# Design review: a minibinder for ribosomal protein uL29

The starting design is a 93-residue helical minibinder set against a helix of uL29, a protein of the bacterial large ribosomal subunit.

Target sequence: MKAKELIELTTAEIEQKLAQYKEELFNLRFQSATGQLENPARLRQVRKDIARCKTVLRERELGIERRKQG

Starting binder: MDEFDRLGERVERRMEEKLEELIRQGIDPESAEARRELIRFFIDFVERNGLNVHLGLSKDEVIDRLLAKLEEEGVPSSPYAVIDALIRRHFED

Backbone model:
């Protein structure tokens, strides 16, 4: 999910998405450990989505707000 | 803290409790039996919490592959090292 799409969500919604991405990362790591992972690129994508969620949440904690790109 | 972080903390606590139970049962905590039971408990617990860890393999096959992976990574026989490796590998970035 792109950063600009995340900034339109509430903090609670972003936290929910973050937990969902972490759960997906767990499943993908487990699949890798058991030799069942078929799409290694998804690991990279999920890690990026997690990082984006964390960045937006951190910005909100610091009182930094990004405006929608006009 | 989100729900996933709370799950990881519960898993770790419950695995430590499982280890204590195995010791009370007289099982050598550094034995292959203890390692297999800890991994079985890990799989059972995360599945009960909605994580999909089988993907068409039997539980025994999943246990065997995870045991082999931990050995490949050089995880010591210490039960705390096994628990730590399972948590770090799957719940931490």
């Amino acid at each position: 999910m792109k950063a600009k799409e995340l900034i339109e969500l509430t903090t609670a919604e972003i936290e929910q998405k973050l937990a969902q991405y972490k759960e997906e990362l767990f499943n993908l790591r487990f699949q890798s450990a058991t030799g069942q992972l078929e799409n290694p690129a998804r690991l990279r994508q999920v890690r990026k989505d997690i990082a984006r969620c964390k960045t937006v949440l951190r910005e909100r904690e610091l009182g930094i707000e990004r405006r929608k790109q006009g | 803290m989100d729900e996933f972080d709370r799950l990881g903390e519960r898993v770790e606590r419950r695995m430590e409790e499982k280890l204590e139970e195995l010791i009370r049962q007289g099982i050598d905590p550094e034995s292959a039996e203890a390692r297999r039971e800890l991994i079985r408990f890990f799989i059972d617990f995360v599945e009960r919490n909605g994580l999909n860890v089988h993907l068409g393999l039997s539980k025994d096959e999943v246990i065997d592959r995870l045991l082999a992976k931990l050995e490949e990574e050089g995880v010591p026989s210490s039960p705390y090292a096994v628990i730590d490796a399972l948590i770090r590998r799957h719940f931490e970035d």

Every structure and every statement about binding here comes from computational prediction, with nothing measured.

Binder F4, F42, V46, L51, V53, V62, L66, H90 and F91 gather around two aromatic rings on the target, F26 and F30. To one side, binder D2 and D5 form salt bridges with target K22. To the other, the binder loop from N52 to L57 runs past target N27, Q31 and Q36, while binder R65 meets target T34. At the binder's tail, E92 makes a backbone hydrogen bond with target R29, and D93 pairs with target K54.

Each mutant is built on and compared with the baseline, the best design up to that point.

## 1. E92D

For E92D, the model expects binding to hold. The shorter acid in the binder's tail keeps the hydrogen bond to target R29, as suits a contact made through backbone. The bond between binder N52 and target N27 disappears at no evident cost. The starting design remains the baseline.

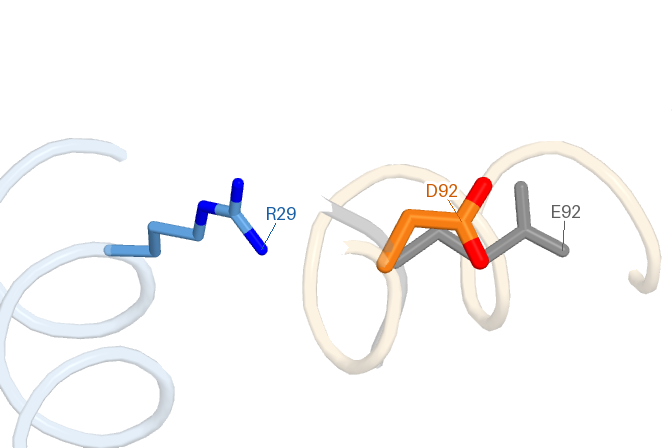
E92D beside target R29, with the old side chain gray, the new one orange and target residues blue. Throughout, dashed lines are the polar contacts of just the one model drawn; the discussion ignores those that don't recur across predictions.

## 2. F42M

Predicted binding with F42M worsens. Binder F42, in helix 2, rests against target F26 and F30, but with methionine there the model cannot place the binder reliably. A flexible chain may be a poor substitute for a rigid ring among these aromatics. F42 stays.

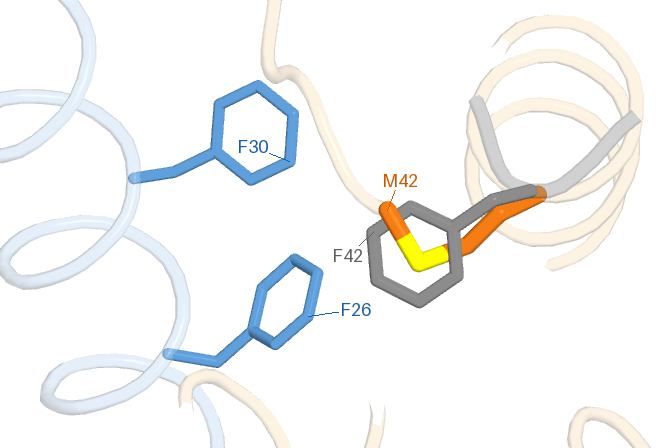
F42M with target F26 and F30.

## 3. L51M

Probably, L51M leaves the binder holding the target more tightly. Both residues at this loop position lie against target E23 and F26, so no new partner explains the gain. Methionine's longer, unbranched chain may settle more comfortably along the ring. This mutant becomes the baseline.

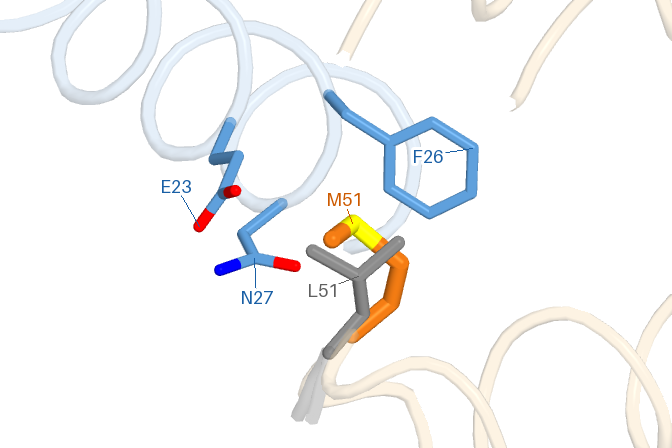
L51M with target E23, F26 and N27.

## 4. N52K

For computed binding, N52K is neutral. Lysine preserves the loop's backbone hydrogen bond to target N27, which suggests that the contact can survive a change in side-chain length and charge. The baseline keeps N52.

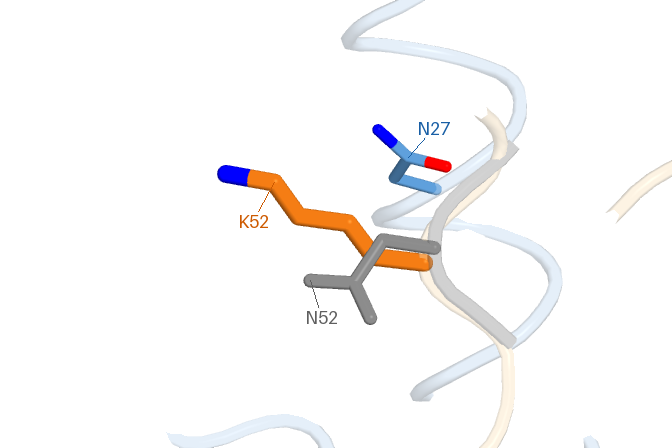
N52K beside target N27.

## 5. K69L + R89Y + H90Y + E92D

The K69L + R89Y + H90Y + E92D mutant is predicted to bind more weakly than the baseline. In helix 3, binder L69 only grazes target A33, which the lysine rested against. In helix 4, Y89 trades contact with that alanine for a backbone hydrogen bond to target R29. Binder Y90 still meets target F26, R29 and F30, and D92 keeps its backbone bond.

E92D was neutral alone, so suspicion falls on the other swaps, though none is isolated. The set is dropped.

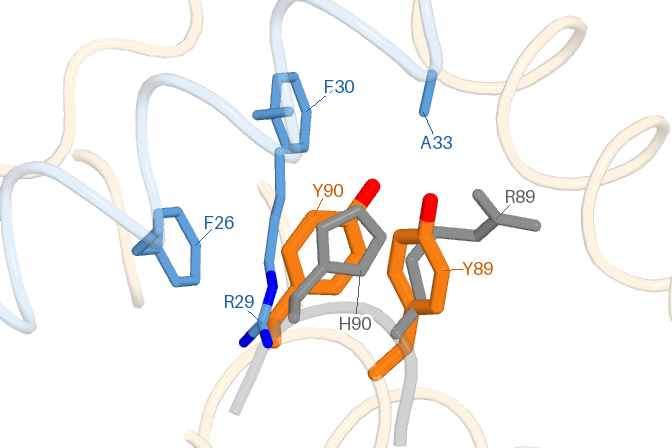
H90Y and R89Y with target F26, R29, F30 and A33.

## 6. F4D + D5Q + K69I

With F4D + D5Q + K69I, the binder falls far short of the baseline in prediction. No dependable pose emerges. In the baseline, binder F4 covers target K22, E23 and F26, D5 pairs with target K22, and K69 touches target A33. Replacing a ring with an acid near target E23 while neutralizing a salt bridge is plausibly costly, but the blame cannot be divided. Nothing carries forward.

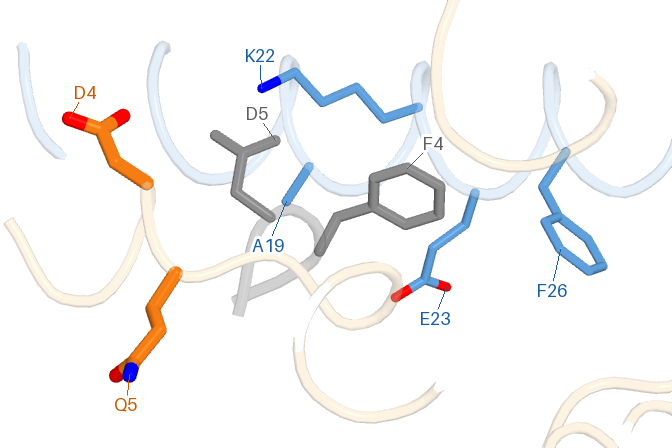
F4D and D5Q, laid onto the earlier design's pose, with target A19, K22, E23 and F26.

## 7. F42M + M51E + R89H

For F42M + M51E + R89H, the model expects binding to fall sharply. The complex is too uncertain for its contacts to be read. F42M was already unfavorable alone. M51E also puts a negative charge where methionine lay against target E23 and F26, and R89H alters a contact with target A33. Either could add to the damage, and the baseline stands.

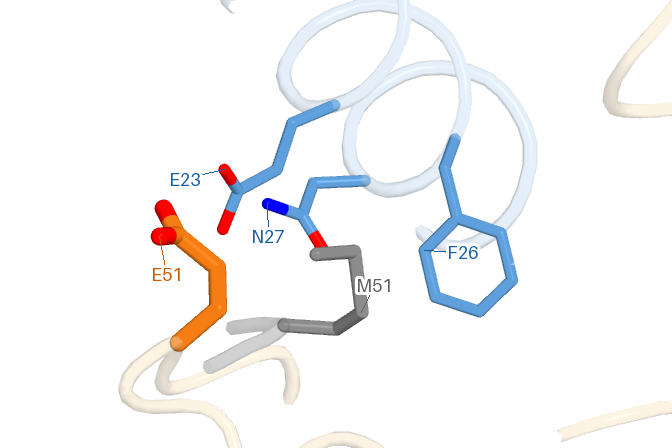
M51E with target E23, F26 and N27.

## 8. L55N + H90F + E92D

Modelled binding with L55N + H90F + E92D improves greatly. Binder F90 keeps the histidine's contacts with target F26, R29 and F30 and extends to A33. A nonpolar ring plausibly suits this largely hydrophobic patch better. In the loop, N55 still touches target Q31 and replaces leucine's packing against target Q36 with a backbone hydrogen bond. Binder D92 stays bonded to target R29.

Elsewhere, binder D93 gains a salt bridge with target K22, and binder F42 loses touch with target F30. The credit belongs to the set, which becomes the baseline.

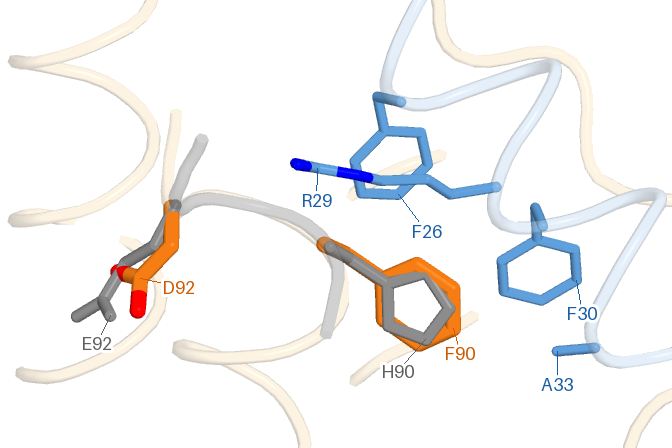
H90F and E92D with target F26, R29, F30 and A33.

## 9. R65Y + R89I + F90M

Probably, R65Y + R89I + F90M leaves the binder gripping the target far less tightly. The model finds no trustworthy arrangement. The swaps remove the arginine in helix 3 that bonds to the backbone of target T34, an arginine that brushes target R29 and A33, and the ring at binder position 90. Any of these losses might contribute, and none of the swaps is kept.

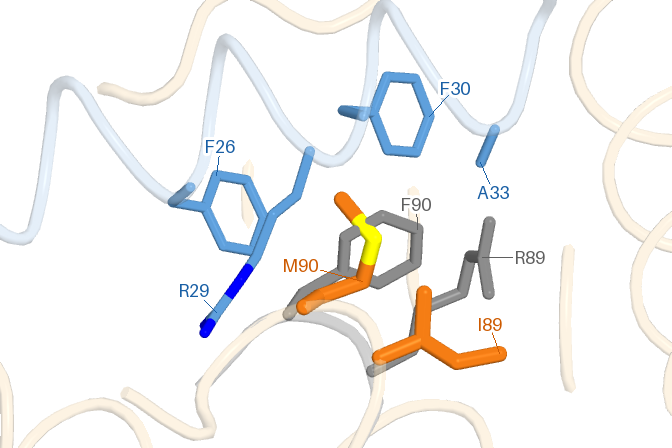
F90M and R89I with target F26, R29, F30 and A33.

## 10. V53I

For predicted binding, V53I is detrimental. Isoleucine in this binder loop meets target F30 just as valine does, so the contacts do not explain the decline. The extra carbon may crowd a snug site. V53 stays.

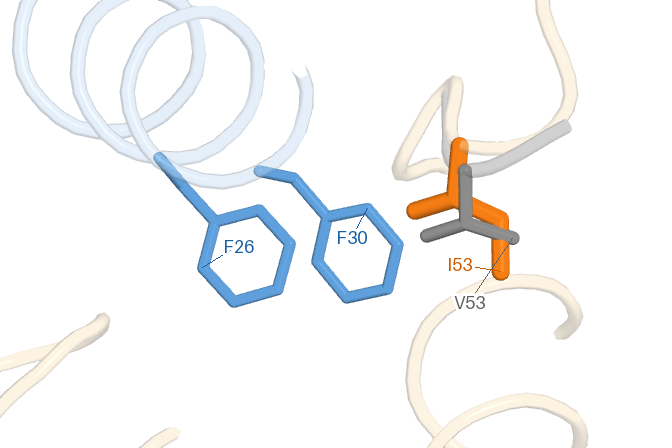
V53I with target F26 and F30.

## 11. F42L + V46A + F91Y

The F42L + V46A + F91Y mutant is expected to bind more weakly than the baseline. All three binder positions border target F26. A46 and Y91 maintain that contact, but L42 has no lasting hold on the target. Binder F4 and V53 pick up target A19 and F26, respectively, and binder N55 shifts its packing from target Q31 to Q36.

Given the F42M result, losing the ring at 42 is a reasonable suspect, though unproven. The baseline is unchanged.

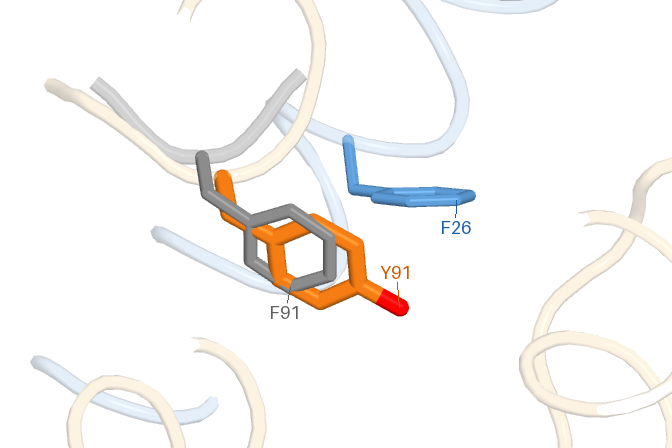
F91Y beside target F26.

## 12. F91M

With F91M, the binder performs like the baseline in prediction. Methionine in helix 4 takes over the contact with target F26, while binder F4 reaches target A19 and binder D93 settles against target K22. This position seems content with a nonpolar chain in place of a ring. With no clear gain, the swap is not adopted.

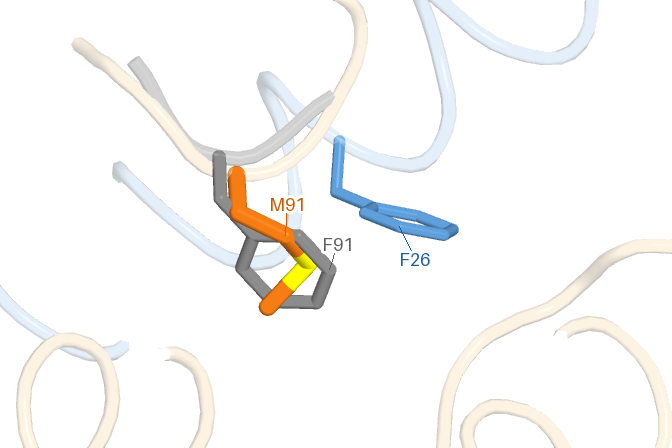
F91M beside target F26.

## 13. F42L + R65S + F90L

For F42L + R65S + F90L, the model expects binding to drop steeply. It cannot settle on a bound structure. Two binder rings next to target F26 become leucines, and serine has little of arginine's reach toward target T34. Hydrophobicity alone may not replace the rings' shape, although the simultaneous loss of R65 clouds that reading. The mutant is discarded.

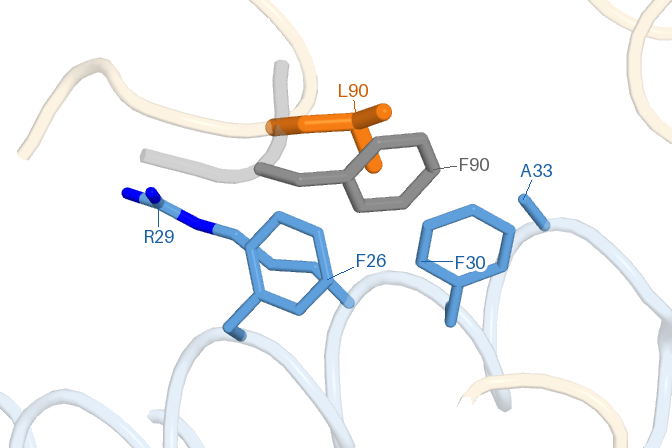
F90L with target F26, R29, F30 and A33.

## 14. R65T

Computed binding with R65T worsens. Threonine still touches target T34, and binder L57 now does too, but the hydrogen bond to that residue's backbone is gone. Arginine's long reach and hydrogen-bond donors appear to supply something that packing does not replace. R65 stays.

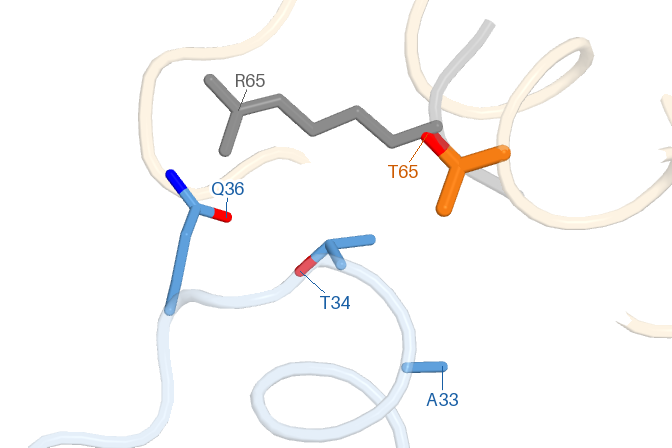
R65T with target A33, T34 and Q36.

## 15. D2M + V53Y + L66F

Probably, D2M + V53Y + L66F leaves the binder attached far less tightly. Binder M2 gives up the aspartate's contact with target A19 and its packing and salt bridge with target K22. Y53 still meets target F30, while F66 in helix 3 spreads from that ring to target A33 and T34.

Binder N52 and N55 lose hold of target N27 and Q31, perhaps because the added bulk displaces the loop. Wider coverage at 66 does not rescue the set, which is dropped.

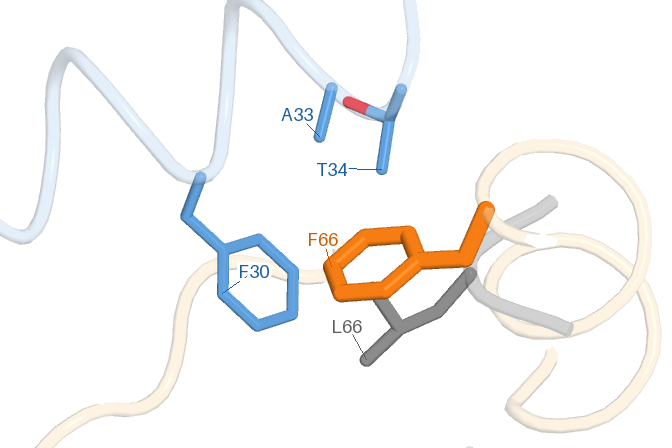
L66F with target F30, A33 and T34.

## 16. D2S + D5E + N52P

For modelled binding, D2S + D5E + N52P is detrimental. Binder S2 loses the salt bridge to target K22 and only skims target A19, whereas E5 preserves its own bridge. P52 touches target N27 without the backbone hydrogen bond, and binder N55 leaves target Q31.

The bond to target N27 vanished harmlessly with E92D, so the missing charge or proline's rigidity may matter more. The baseline stands.

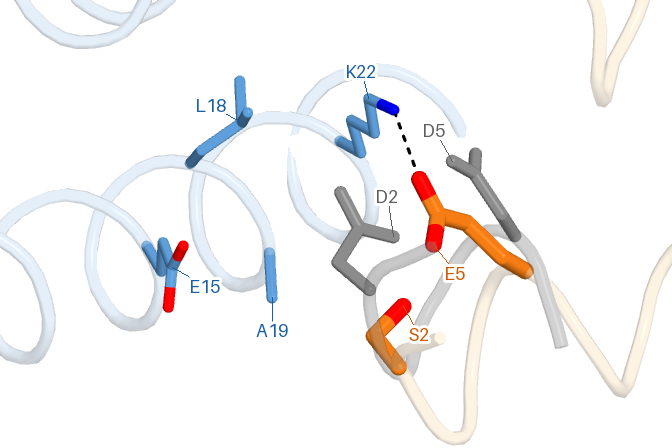
D2S and D5E with target E15, L18, A19 and K22.

## 17. V53A + N55D + L57T + K69P

The V53A + N55D + L57T + K69P mutant is predicted to bind much more weakly than the baseline. Binder D55 and T57 both hydrogen-bond to target Q36, but their predecessors' packing against target Q31 and Q36 is lost. Binder A53 no longer reliably reaches target F30, and P69 loses target A33 and may distort helix 3. The new polar contacts apparently cannot offset these changes, and none is retained.

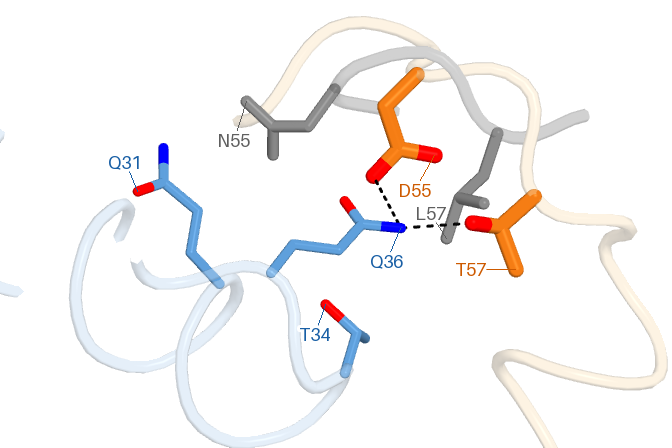
N55D and L57T with target Q31, T34 and Q36.

## 18. M51P

With M51P, the binder falls far below the baseline in prediction. Proline loses the methionine's contact with target F26 and only brushes target E23 and N27. Binder N52, N55 and K69 also lose their contacts with target N27, Q31 and A33, respectively. Such widespread effects suggest that proline reshapes the loop as well as removing a useful side chain. M51 stays.

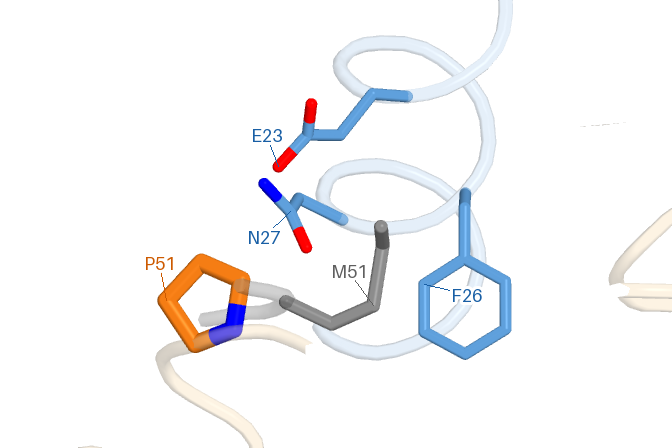
M51P with target E23, F26 and N27.

## 19. G8R + V46A + N52K + F91M

For G8R + V46A + N52K + F91M, the model expects binding to rise. Binder A46 and M91 both remain against target F26, and K52 adds packing to its backbone bond with target N27. Position 8 makes no persistent target contact before or after, though arginine may stabilize helix 1 better than glycine.

Elsewhere, binder D2 reaches target L18, F4 reaches target A19, and R89 gains a backbone bond to target R29, while binder N55 releases target Q31. N52K and F91M were each neutral alone, and the source of the gain is unresolved. All four swaps carry forward.

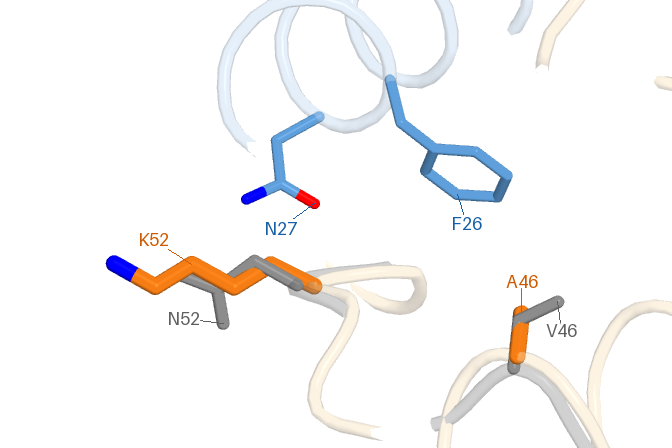
N52K and V46A with target F26 and N27.

## The resulting design

The best design overall carries G8R + V46A + L51M + N52K + L55N + H90F + F91M + E92D. It is predicted to bind far better than the starting design, with a confidently modelled interface.

Final binder: MDEFDRLRERVERRMEEKLEELIRQGIDPESAEARRELIRFFIDFAERNGMKVHNGLSKDEVIDRLLAKLEEEGVPSSPYAVIDALIRRFMDD

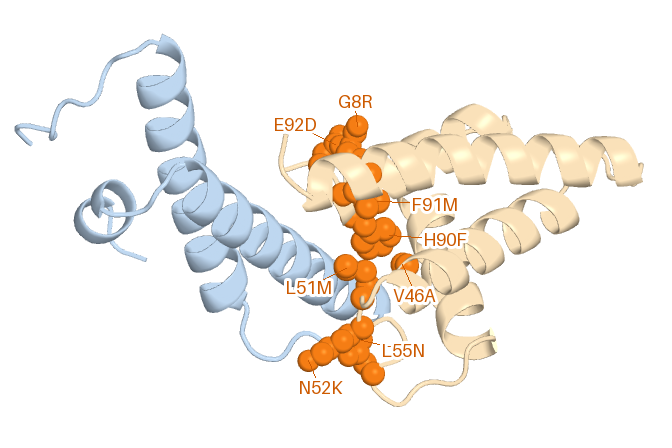
The whole final complex, with the target pale blue, the binder pale orange and side chains that differ from the start as orange spheres.

## What this target wants

The predictions favor a fitted nonpolar surface around target F26 and F30. On the binder, that means phenylalanine at 42, methionine at 51 and valine at 53, each supported by single swaps. Phenylalanine at 4 and 90 also looks preferable, on evidence from combined swaps only, and V62 and L66 complete the cover of target F30. Position 91 accepts methionine or phenylalanine, and 46 can be as small as alanine.

Around this patch, the predictions favor binder R65 reaching the backbone of target T34 and, less conclusively, acids at binder 2, 5 and 93 facing target K22 and K54. Binder 52 and 92 bond to target N27 and R29 through backbone and allow some variation. Binder N55 and L57 offer target Q36 a hydrogen bond and a nonpolar neighbor.

The modelled results argue against proline at binder 51, losing the ring at 42, enlarging 53 or shortening 65. More tentatively, they discourage acids at binder 4 and 51, beside target E23 and F26, and giving up nonpolar packing for extra hydrogen bonds.